Scientist: The target is a metazoan cullin neddylation domain-containing protein: GVKIQTVAAKGESEPERKETRNKVDEDRRHEIEAALVRIMKARKRMPHNLLVSDVTLQLKSRFLPSPVFIKKRIEGLIEREYLARTPEDRKIYIYLA

The starting antibody Fv, numbered sequentially along its heavy (HC) and light (LC) chains, is: VH: QVQLVESGGGLVKPGGSLRLSCAASGFTFSSYNMTWIRQAPGQGLEWVSYINKSGSTIYYADSVKGRFTISRDNAKNSLFLQMNSLRVEDTAVYYCARAGRRDGMDVWGQGTTVTVSS VL: DIQMTQSPSSLSASVGDRVTITCRASQSLVFGINWYQQKPGKAPKLLIYATSKLQSGVPSRFSGSGSGTDFTLTISSLQPEDFATYYCQQTFKIDSLTFGQGTRLEIK

Structure prediction before any mutation:
């Protein structure tokens, strides 16, 4: 029998599983963006690797964000003009007040 | 002068479709994220959709998801909203708005009216 | 999803009065908020972004403040042209750029 499999699937269809994953991904995107803005608002200026480390440290008790996903969130915040790259070094970010 | 001009509103029956357009001038359209915001008669502002400057990132309000499609043509300085399966509750003035700093909508069109009724 | 609740829903005031409008978010907003003014028959106009920054061309009698869940818009000395409806907006969740329900400011 696979009765435990159906309970482990939590009675979810394929579309319901996608909806649940999308909601979790949305929540994690918002948490990463909030952490990024919190850190950058306080620090004003940070190299990429240190910013990624600080975000990871803040969030590790809830989930482990991938560096690629953090970078995508940073790029979104640059596009929305919450952050910018410095002209002299593209791996340094500044907070736009 | 910086300007946004909406068009394409009108009267349509429930279940019908309309395509709204927004013509931008006086600024580098391809450098700005854009939104649609609507306001039902006598009501407050409701955000409808967002599109980033390249068109690669798009978001919709839950109330319109699956029925409305936002798009842009940066070569023609134009923003669009395709509205399908229209409902009476979609009746509103629809504004095209430019997202500036901190997603502040710093330029708005005059709005175009969409009326959905039998 | 973030709910934005404005208080009061409407108020009457006289020219020269100091007016305070509040906006409360259902969760803490690290990104701050934006404020808009709308007159009847016209599109909204951005007044304040990033909680406290005045948009270009906005008179200095307008100010914004707040953090976390509680934000205020203040008009230090009300002018005749300030009678309008005011909206706050959160930008933390870009996939749901929600507005408050509005505060209508009327002549007393």
């Amino acid at each position: 029998g696979v009765k435990i499999q159906t309970v482990a699937a939590k009675g979810e269809s394929e579309p319901e599983r996608k909806e649940t994953r999308n909601k979790v991904d949305e929540d994690r995107r918002h948490e990463i963006e909030a952490a990024l803005v919190r850190i950058m608002k306080a620090r004003k200026r940070m190299p990429h690797n240190l910013l990624v480390s600080d975000v990871t440290l803040q969030l590790k008790s809830r989930f482990l964000p991938s560096p690629v996903f953090i970078k995508k969130r940073i790029e979104g915040l640059i596009e929305r003009e919450y952050l910018a790259r410095t002209p002299e070094d593209r791996k340094i970010y500044i907070y736009l007040a | 002068q910086v300007q946004l001009v909406e068009s394409g509103g009108g009267l349509v029956k429930p279940g019908g479709s309309l395509r709204l357009s927004c013509a931008a001038s006086g600024f580098t359209f391809s450098s700005y994220n854009m939104t649609w915001i609507r306001q039902a008669p006598g009501q407050g502002l409701e955000w409808v959709s967002y599109i980033n400057k390249s068109g690669s990132t798009i978001y919709y309000a839950d109330s319109v998801k699956g029925r409305f499609t936002i798009s842009r043509d940066n070569a023609k300085n134009s923003l669009f909203l395709q509205m399908n399966s229209l409902r009476v509750e979609d009746t509103a003035v629809y504004y095209c708005a430019r997202a500036g700093r901190r997603d502040g909508m710093d330029v708005w069109g005059q709005g175009t009216t969409v009326t959905v009724s039998s | 999803d973030i709910q934005m609740t404005q208080s009061p829903s409407s108020l009457s005031a006289s020219v020269g009065d100091r007016v305070t409008i509040t906006c409360r978010a259902s969760q803490s907003l690290v990104f701050g908020i934006n404020w808009y003014q709308q007159k009847p028959g016209k599109a909204p106009k951005l007044l304040i972004y990033a909680t406290s920054k005045l948009q270009s061309g906005v008179p200095s009698r307008f100010s914004g403040s707040g953090s976390g869940t509680d934000f205020t818009l203040t008009i230090s000395s009300l002018q005749p042209e300030d009678f309008a409806t005011y909206y706050c907006q959160q930008t933390f969740k870009i996939d749901s750029l929600t507005f408050g329900q509005g505060t209508r400011l009327e002549i007393k």

Colleague: All structures and binding effects here are computed, not measured.

Scientist: The first round is LC p.Ile94Asp, in CDR-L3, where isoleucine rests against target Arg80. Is it predicted to enhance binding?

Colleague: No, predicted binding falls sharply, and the variant has no reliable placement on the target. Aspartate might seem a natural partner for arginine, but this spot probably needs nonpolar bulk.

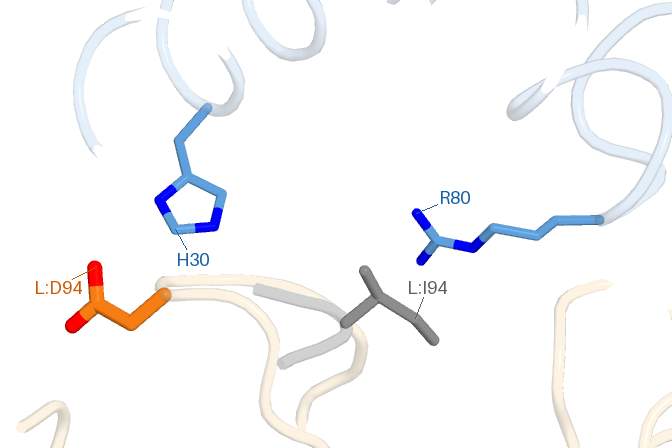
LC p.Ile94Asp laid onto the earlier pose near target His30 and Arg80, with the old side chain gray, the new orange and target residues blue. These views use one predicted model apiece and draw its polar contacts as dashes; some don't hold up in repeat predictions, and the text doesn't count them.

Scientist: In LC p.Asp95Ile, the original aspartate hydrogen-bonds to target His30 but sits near the like-charged Glu26. Does the modelled grip tighten?

Colleague: Seemingly not; it loosens. Isoleucine touches Glu26 but loses the His30 bond, which apparently outweighs any relief from repulsion.

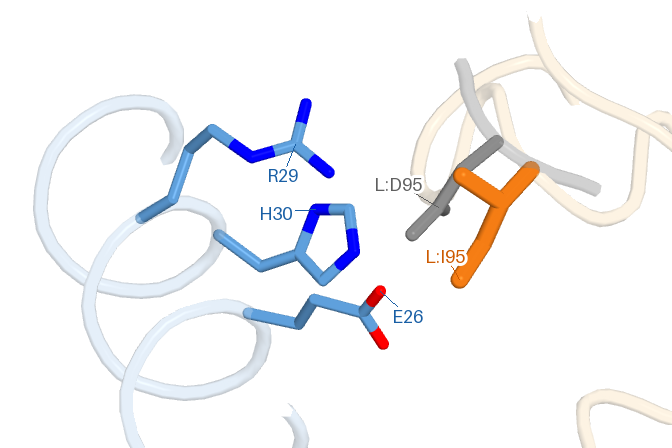
LC p.Asp95Ile with target Glu26, Arg29 and His30.

Scientist: In CDR-H3, HC Arg102 lies against target Tyr82 and hydrogen-bonds to Tyr95 and the Leu96 backbone. What's the verdict on HC p.Arg102Lys?

Colleague: Favorable: stronger predicted binding, so it carries forward. Lysine keeps those contacts and touches Glu81, while its backbone bonds to Tyr82 and the Arg80 backbone. Elsewhere, HC Tyr59 meets target Arg29, HC Arg101 forms a salt bridge with Glu81, and the LC Val30 backbone bonds to Lys41. The slimmer cation may let the loop settle closer.

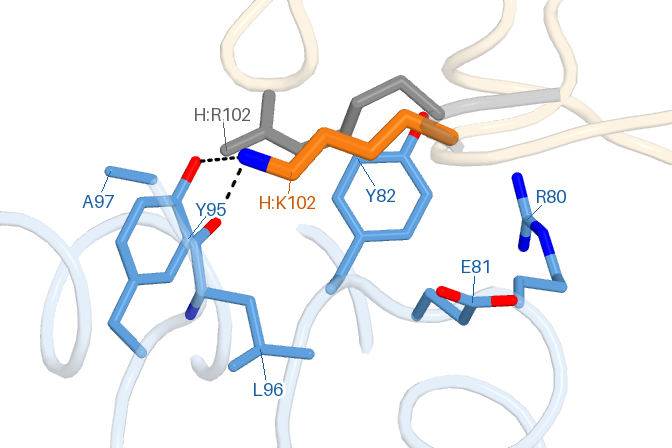
HC p.Arg102Lys with target Arg80, Glu81, Tyr82, Tyr95 and Leu96.

Scientist: That HC Tyr59, in CDR-H2, now leans on target Arg29. Does HC p.Tyr59Val enhance binding?

Colleague: No, it reduces predicted binding. Valine makes no lasting target contact, and HC Asp103 loses its hydrogen bond to target Tyr82. Valine is probably too short to replace a ring lying against arginine.

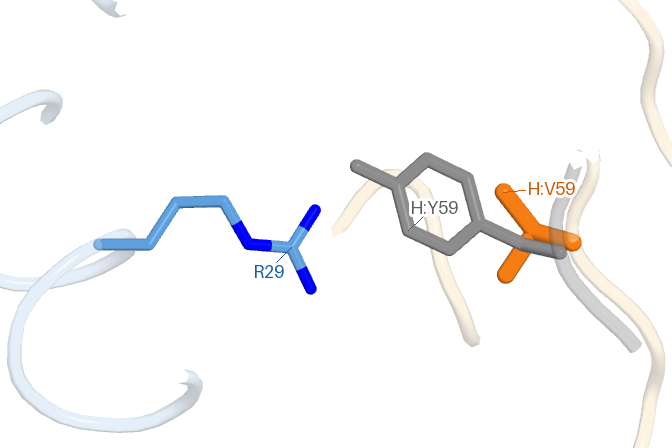
HC p.Tyr59Val with target Arg29.

Scientist: LC Phe31, in CDR-L1, nestles among target Glu33, Val37, Leu77 and Tyr82. Does LC p.Phe31Met hold on more tightly?

Colleague: Seemingly not; its modelled grip stays similar, and phenylalanine remains. Methionine keeps all but Leu77. LC Val30 gains target Ala34, while HC Lys102 and Asp103 lose bonds to Tyr82. A flexible hydrophobic chain appears to fill this patch adequately.

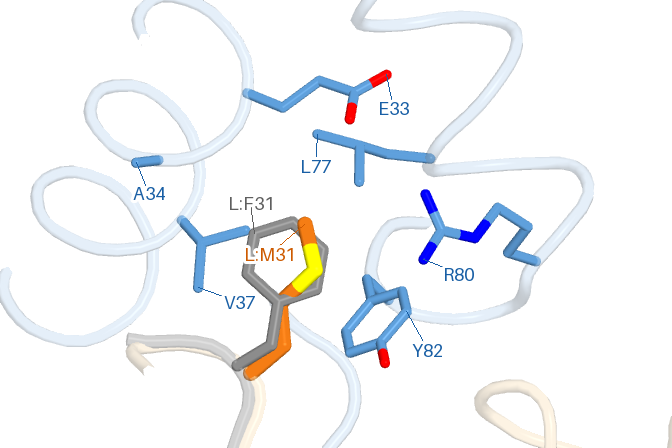
LC p.Phe31Met with target Glu33, Val37, Leu77 and Tyr82.

Scientist: HC Lys102 engages target Arg80 through Tyr82, plus Tyr95 and Leu96. What's the verdict on HC p.Lys102Glu?

Colleague: Unfavorable: weaker predicted binding. Glutamate keeps the Arg80, Tyr82 and Tyr95 bonds and touches Ala97, but loses Glu81 and Leu96. HC Arg101 also lets go of Glu81. A negative charge likely suits neither that acid nor the Leu96 backbone carbonyl.

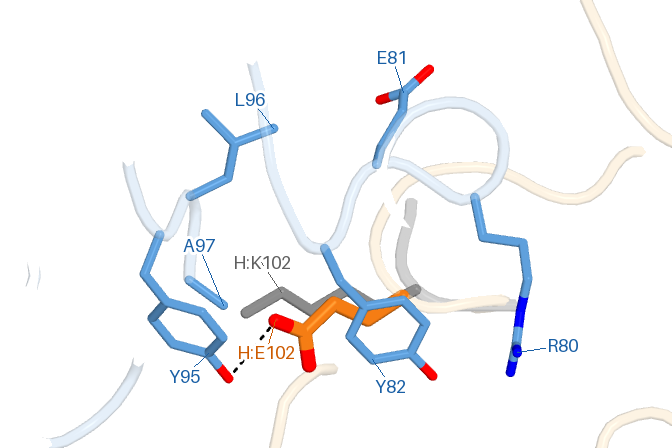
HC p.Lys102Glu with target Arg80, Glu81, Tyr82, Tyr95, Leu96 and Ala97.

Scientist: HC Tyr50, in CDR-H2, only grazes target Arg80. Does HC p.Tyr50Asp enhance binding?

Colleague: No, predicted binding drops. Aspartate finds no consistent partner on the target. The contacts explain little here; perhaps the ring supports neighboring binder loops.

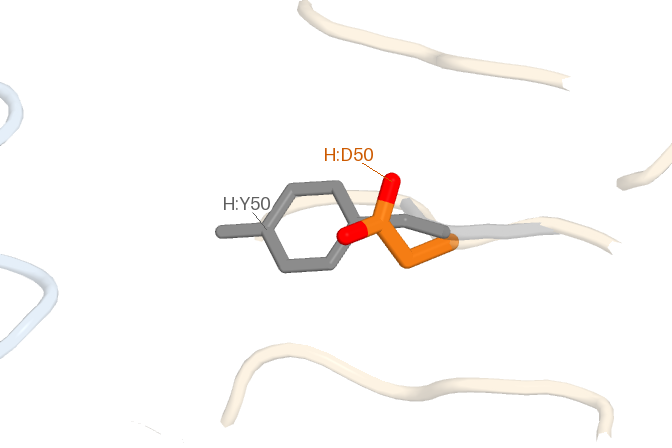
HC p.Tyr50Asp, with the old binder laid onto the new pose and no target residue close enough to draw.

Scientist: Back to HC Tyr59, against target Arg29. Does HC p.Tyr59Trp hold on more tightly?

Colleague: Seemingly not; the modelled grip loosens. Tryptophan still meets Arg29, but HC Asp103 loses its bond to target Tyr82. The larger ring may shift the fit, though the methionine variant lost that bond without a net cost.

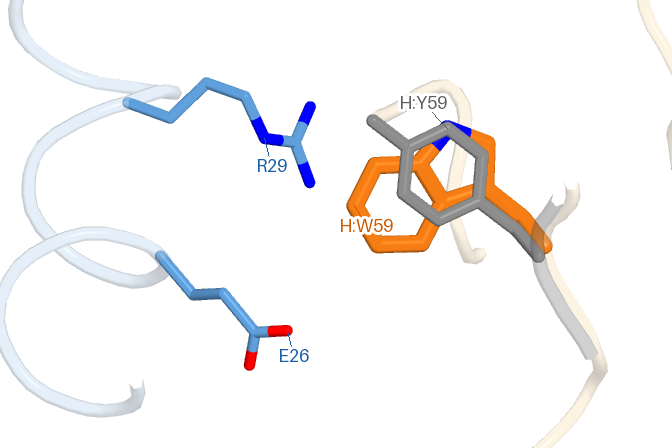
HC p.Tyr59Trp with target Glu26 and Arg29.

Scientist: And the verdict on HC p.Tyr59Phe, at that same Arg29 contact?

Colleague: Indifferent: no real predicted change, so tyrosine stays. Phenylalanine preserves the contact, although LC Asp95 loses a salt bridge it has with target Arg29 in the best design so far. Ring size seems to matter more than the hydroxyl.

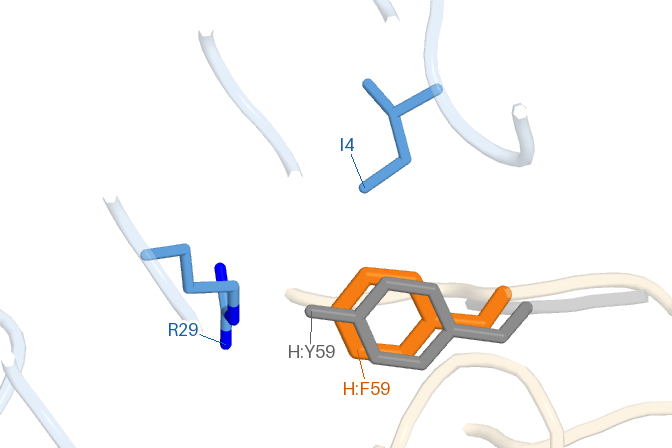
HC p.Tyr59Phe with target Ile4 and Arg29.

Scientist: In CDR-L3, LC Lys93 rests against target His30. Does LC p.Lys93His enhance binding?

Colleague: Yes, it enhances predicted binding and joins HC Lys102 in the best design so far. Histidine keeps the contact and adds a hydrogen bond to His30. Its compact ring can donate or accept such bonds, which plausibly suits this partner.

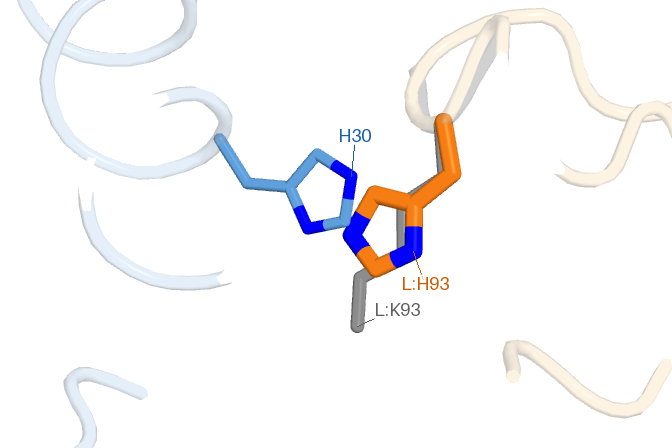
LC p.Lys93His with target His30.

Scientist: HC p.Tyr59Arg replaces the ring beside target Arg29. Does it hold on more tightly?

Colleague: Seemingly not; the modelled grip loosens greatly. The new arginine sits near Arg29, so repulsion is the likely cause. LC Val30 gains target Ala34, but HC Arg101 and Lys102 both lose Glu81, and Lys102 loses its backbone bond to Arg80.

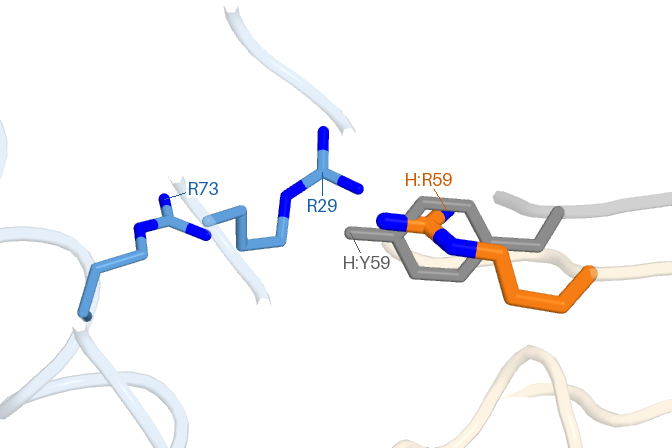
HC p.Tyr59Arg with target Arg29 and Arg73.

Scientist: LC Ile94 still sits against target Arg80. What's the verdict on LC p.Ile94Thr?

Colleague: Unfavorable: much weaker predicted binding. Threonine leaves Arg80 and bonds through its backbone to target His30. LC Phe92 picks up Arg80 and LC Val30 gains Ala34, but CDR-H3 loses Glu81 and its backbone bond to Arg80. As with aspartate, a smaller polar residue seems unable to hold this arrangement together.

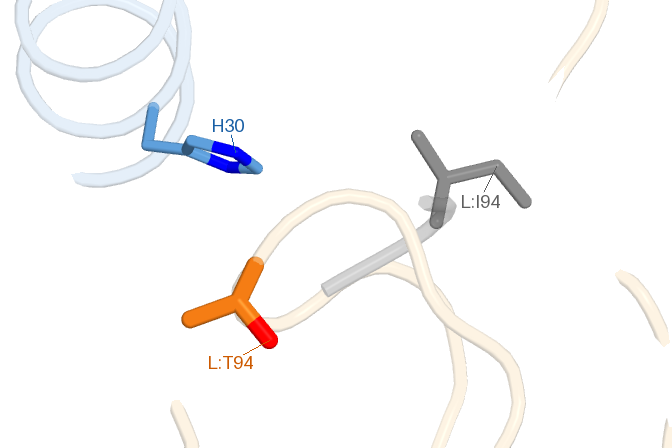
LC p.Ile94Thr near target His30, with the old binder laid onto the new pose.

Scientist: HC Lys102 still spans target Arg80 through Tyr82, Tyr95 and Leu96. Does HC p.Lys102Tyr enhance binding?

Colleague: No, it greatly reduces predicted binding. Tyrosine touches Tyr82 and Ala97 and bonds to the Leu96 and Ala97 backbones, but gives up Arg80, Glu81 and Tyr95. The light-chain contacts shuffle around target His30, Glu33 and Ala34, and HC Lys65 pairs with Glu26. A rigid, uncharged ring probably displaces the loop.

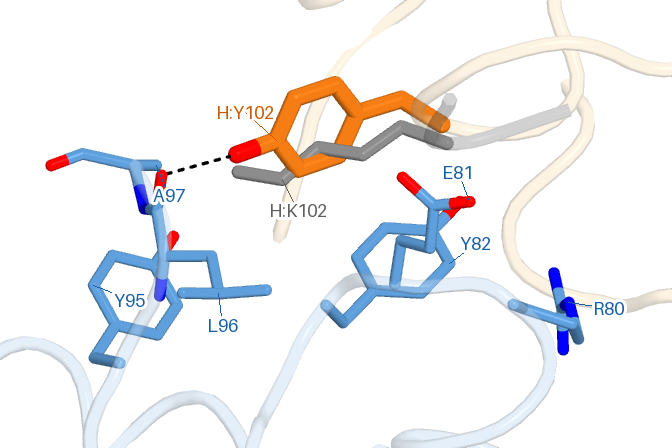
HC p.Lys102Tyr with target Arg80, Glu81, Tyr82, Tyr95, Leu96 and Ala97.

Scientist: LC Phe92, in CDR-L3, covers target His30 and Ala34. Does LC p.Phe92Ala hold on more tightly?

Colleague: Seemingly yes, in the prediction, and the edit is kept. Alanine merely brushes target Glu33, so its own contacts don't explain the gain. The ring may have crowded its neighbors against that helix.

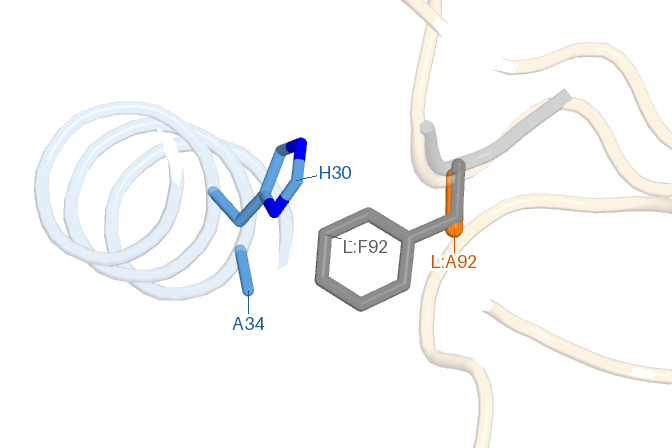
LC p.Phe92Ala with target His30 and Ala34.

Scientist: HC Arg101, in CDR-H3, forms a salt bridge with target Glu81. What's the verdict on HC p.Arg101Lys?

Colleague: Indifferent: predicted binding is about the same, and arginine stays. Lysine only skims Arg80 and Glu81, suggesting that the bridge itself contributes little.

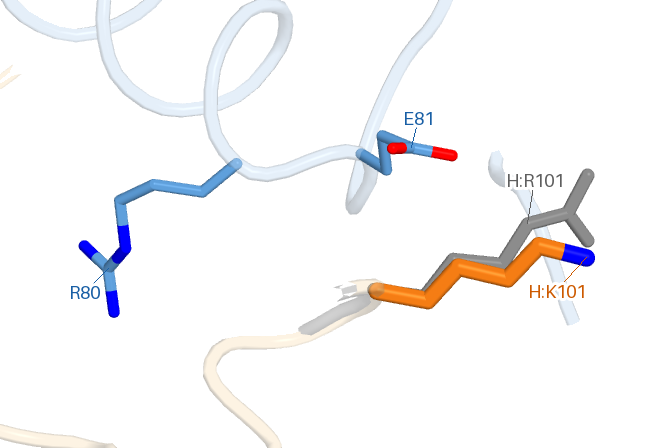
HC p.Arg101Lys with target Arg80 and Glu81.

Scientist: LC His93 touches and hydrogen-bonds to target His30. Does LC p.His93Tyr enhance binding?

Colleague: No, it reduces predicted binding. Tyrosine keeps the contact without the bond. Lysine also lacked that bond, so it likely explains histidine's advantage.

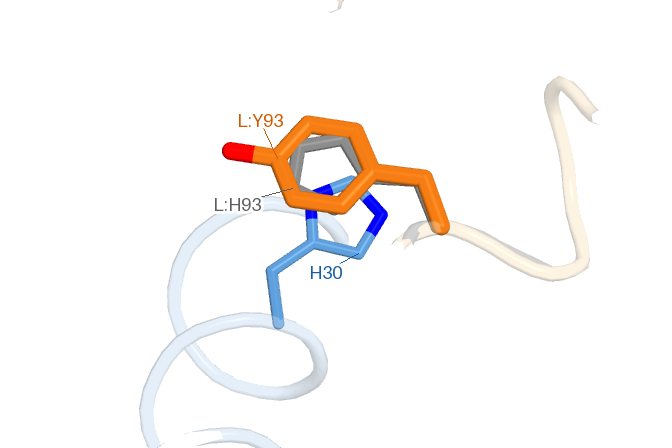
LC p.His93Tyr with target His30.

Scientist: Which design comes out best overall?

Colleague: The one carrying HC p.Arg102Lys + LC p.Phe92Ala + LC p.Lys93His. Its interface is confidently modelled, and its predicted binding is far better than the start's: VH: QVQLVESGGGLVKPGGSLRLSCAASGFTFSSYNMTWIRQAPGQGLEWVSYINKSGSTIYYADSVKGRFTISRDNAKNSLFLQMNSLRVEDTAVYYCARAGRKDGMDVWGQGTTVTVSS VL: DIQMTQSPSSLSASVGDRVTITCRASQSLVFGINWYQQKPGKAPKLLIYATSKLQSGVPSRFSGSGSGTDFTLTISSLQPEDFATYYCQQTAHIDSLTFGQGTRLEIK

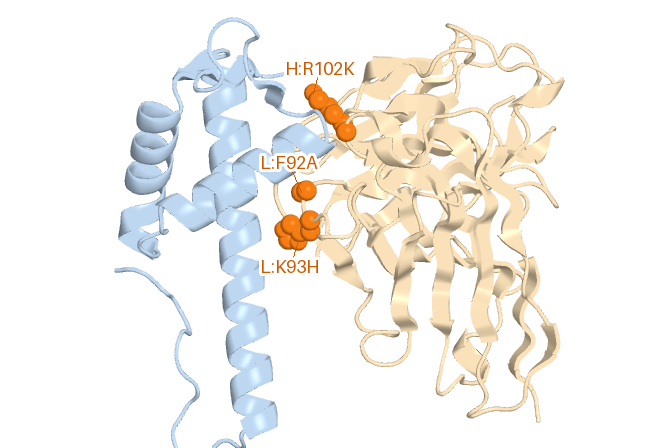
The final complex, with the target pale blue, the binder pale orange and the changed side chains as orange spheres.

Scientist: So what does this target want from a binder?

Colleague: Around target Arg80, Glu81 and Tyr82, the predictions favor a slim, positive lysine at HC 102 and a hydrophobic isoleucine at LC 94. HC Asp103 and LC Thr91 also bond to Arg80 and Tyr82, and HC Asn52 to Glu79, though those positions go untested.

Along the target helix, the predictions favor tyrosine or phenylalanine at HC 59 against Arg29, hydrogen-bonding LC His93 and Asp95 at His30, a small residue at LC 92, and phenylalanine or methionine at LC 31 near Val37. HC 101 tolerates arginine or lysine.

They disfavor small polar residues at LC 94, glutamate or tyrosine at HC 102, and arginine, valine or tryptophan at HC 59. They also argue against trading away the His30 bonds or swapping HC Tyr50 for aspartate.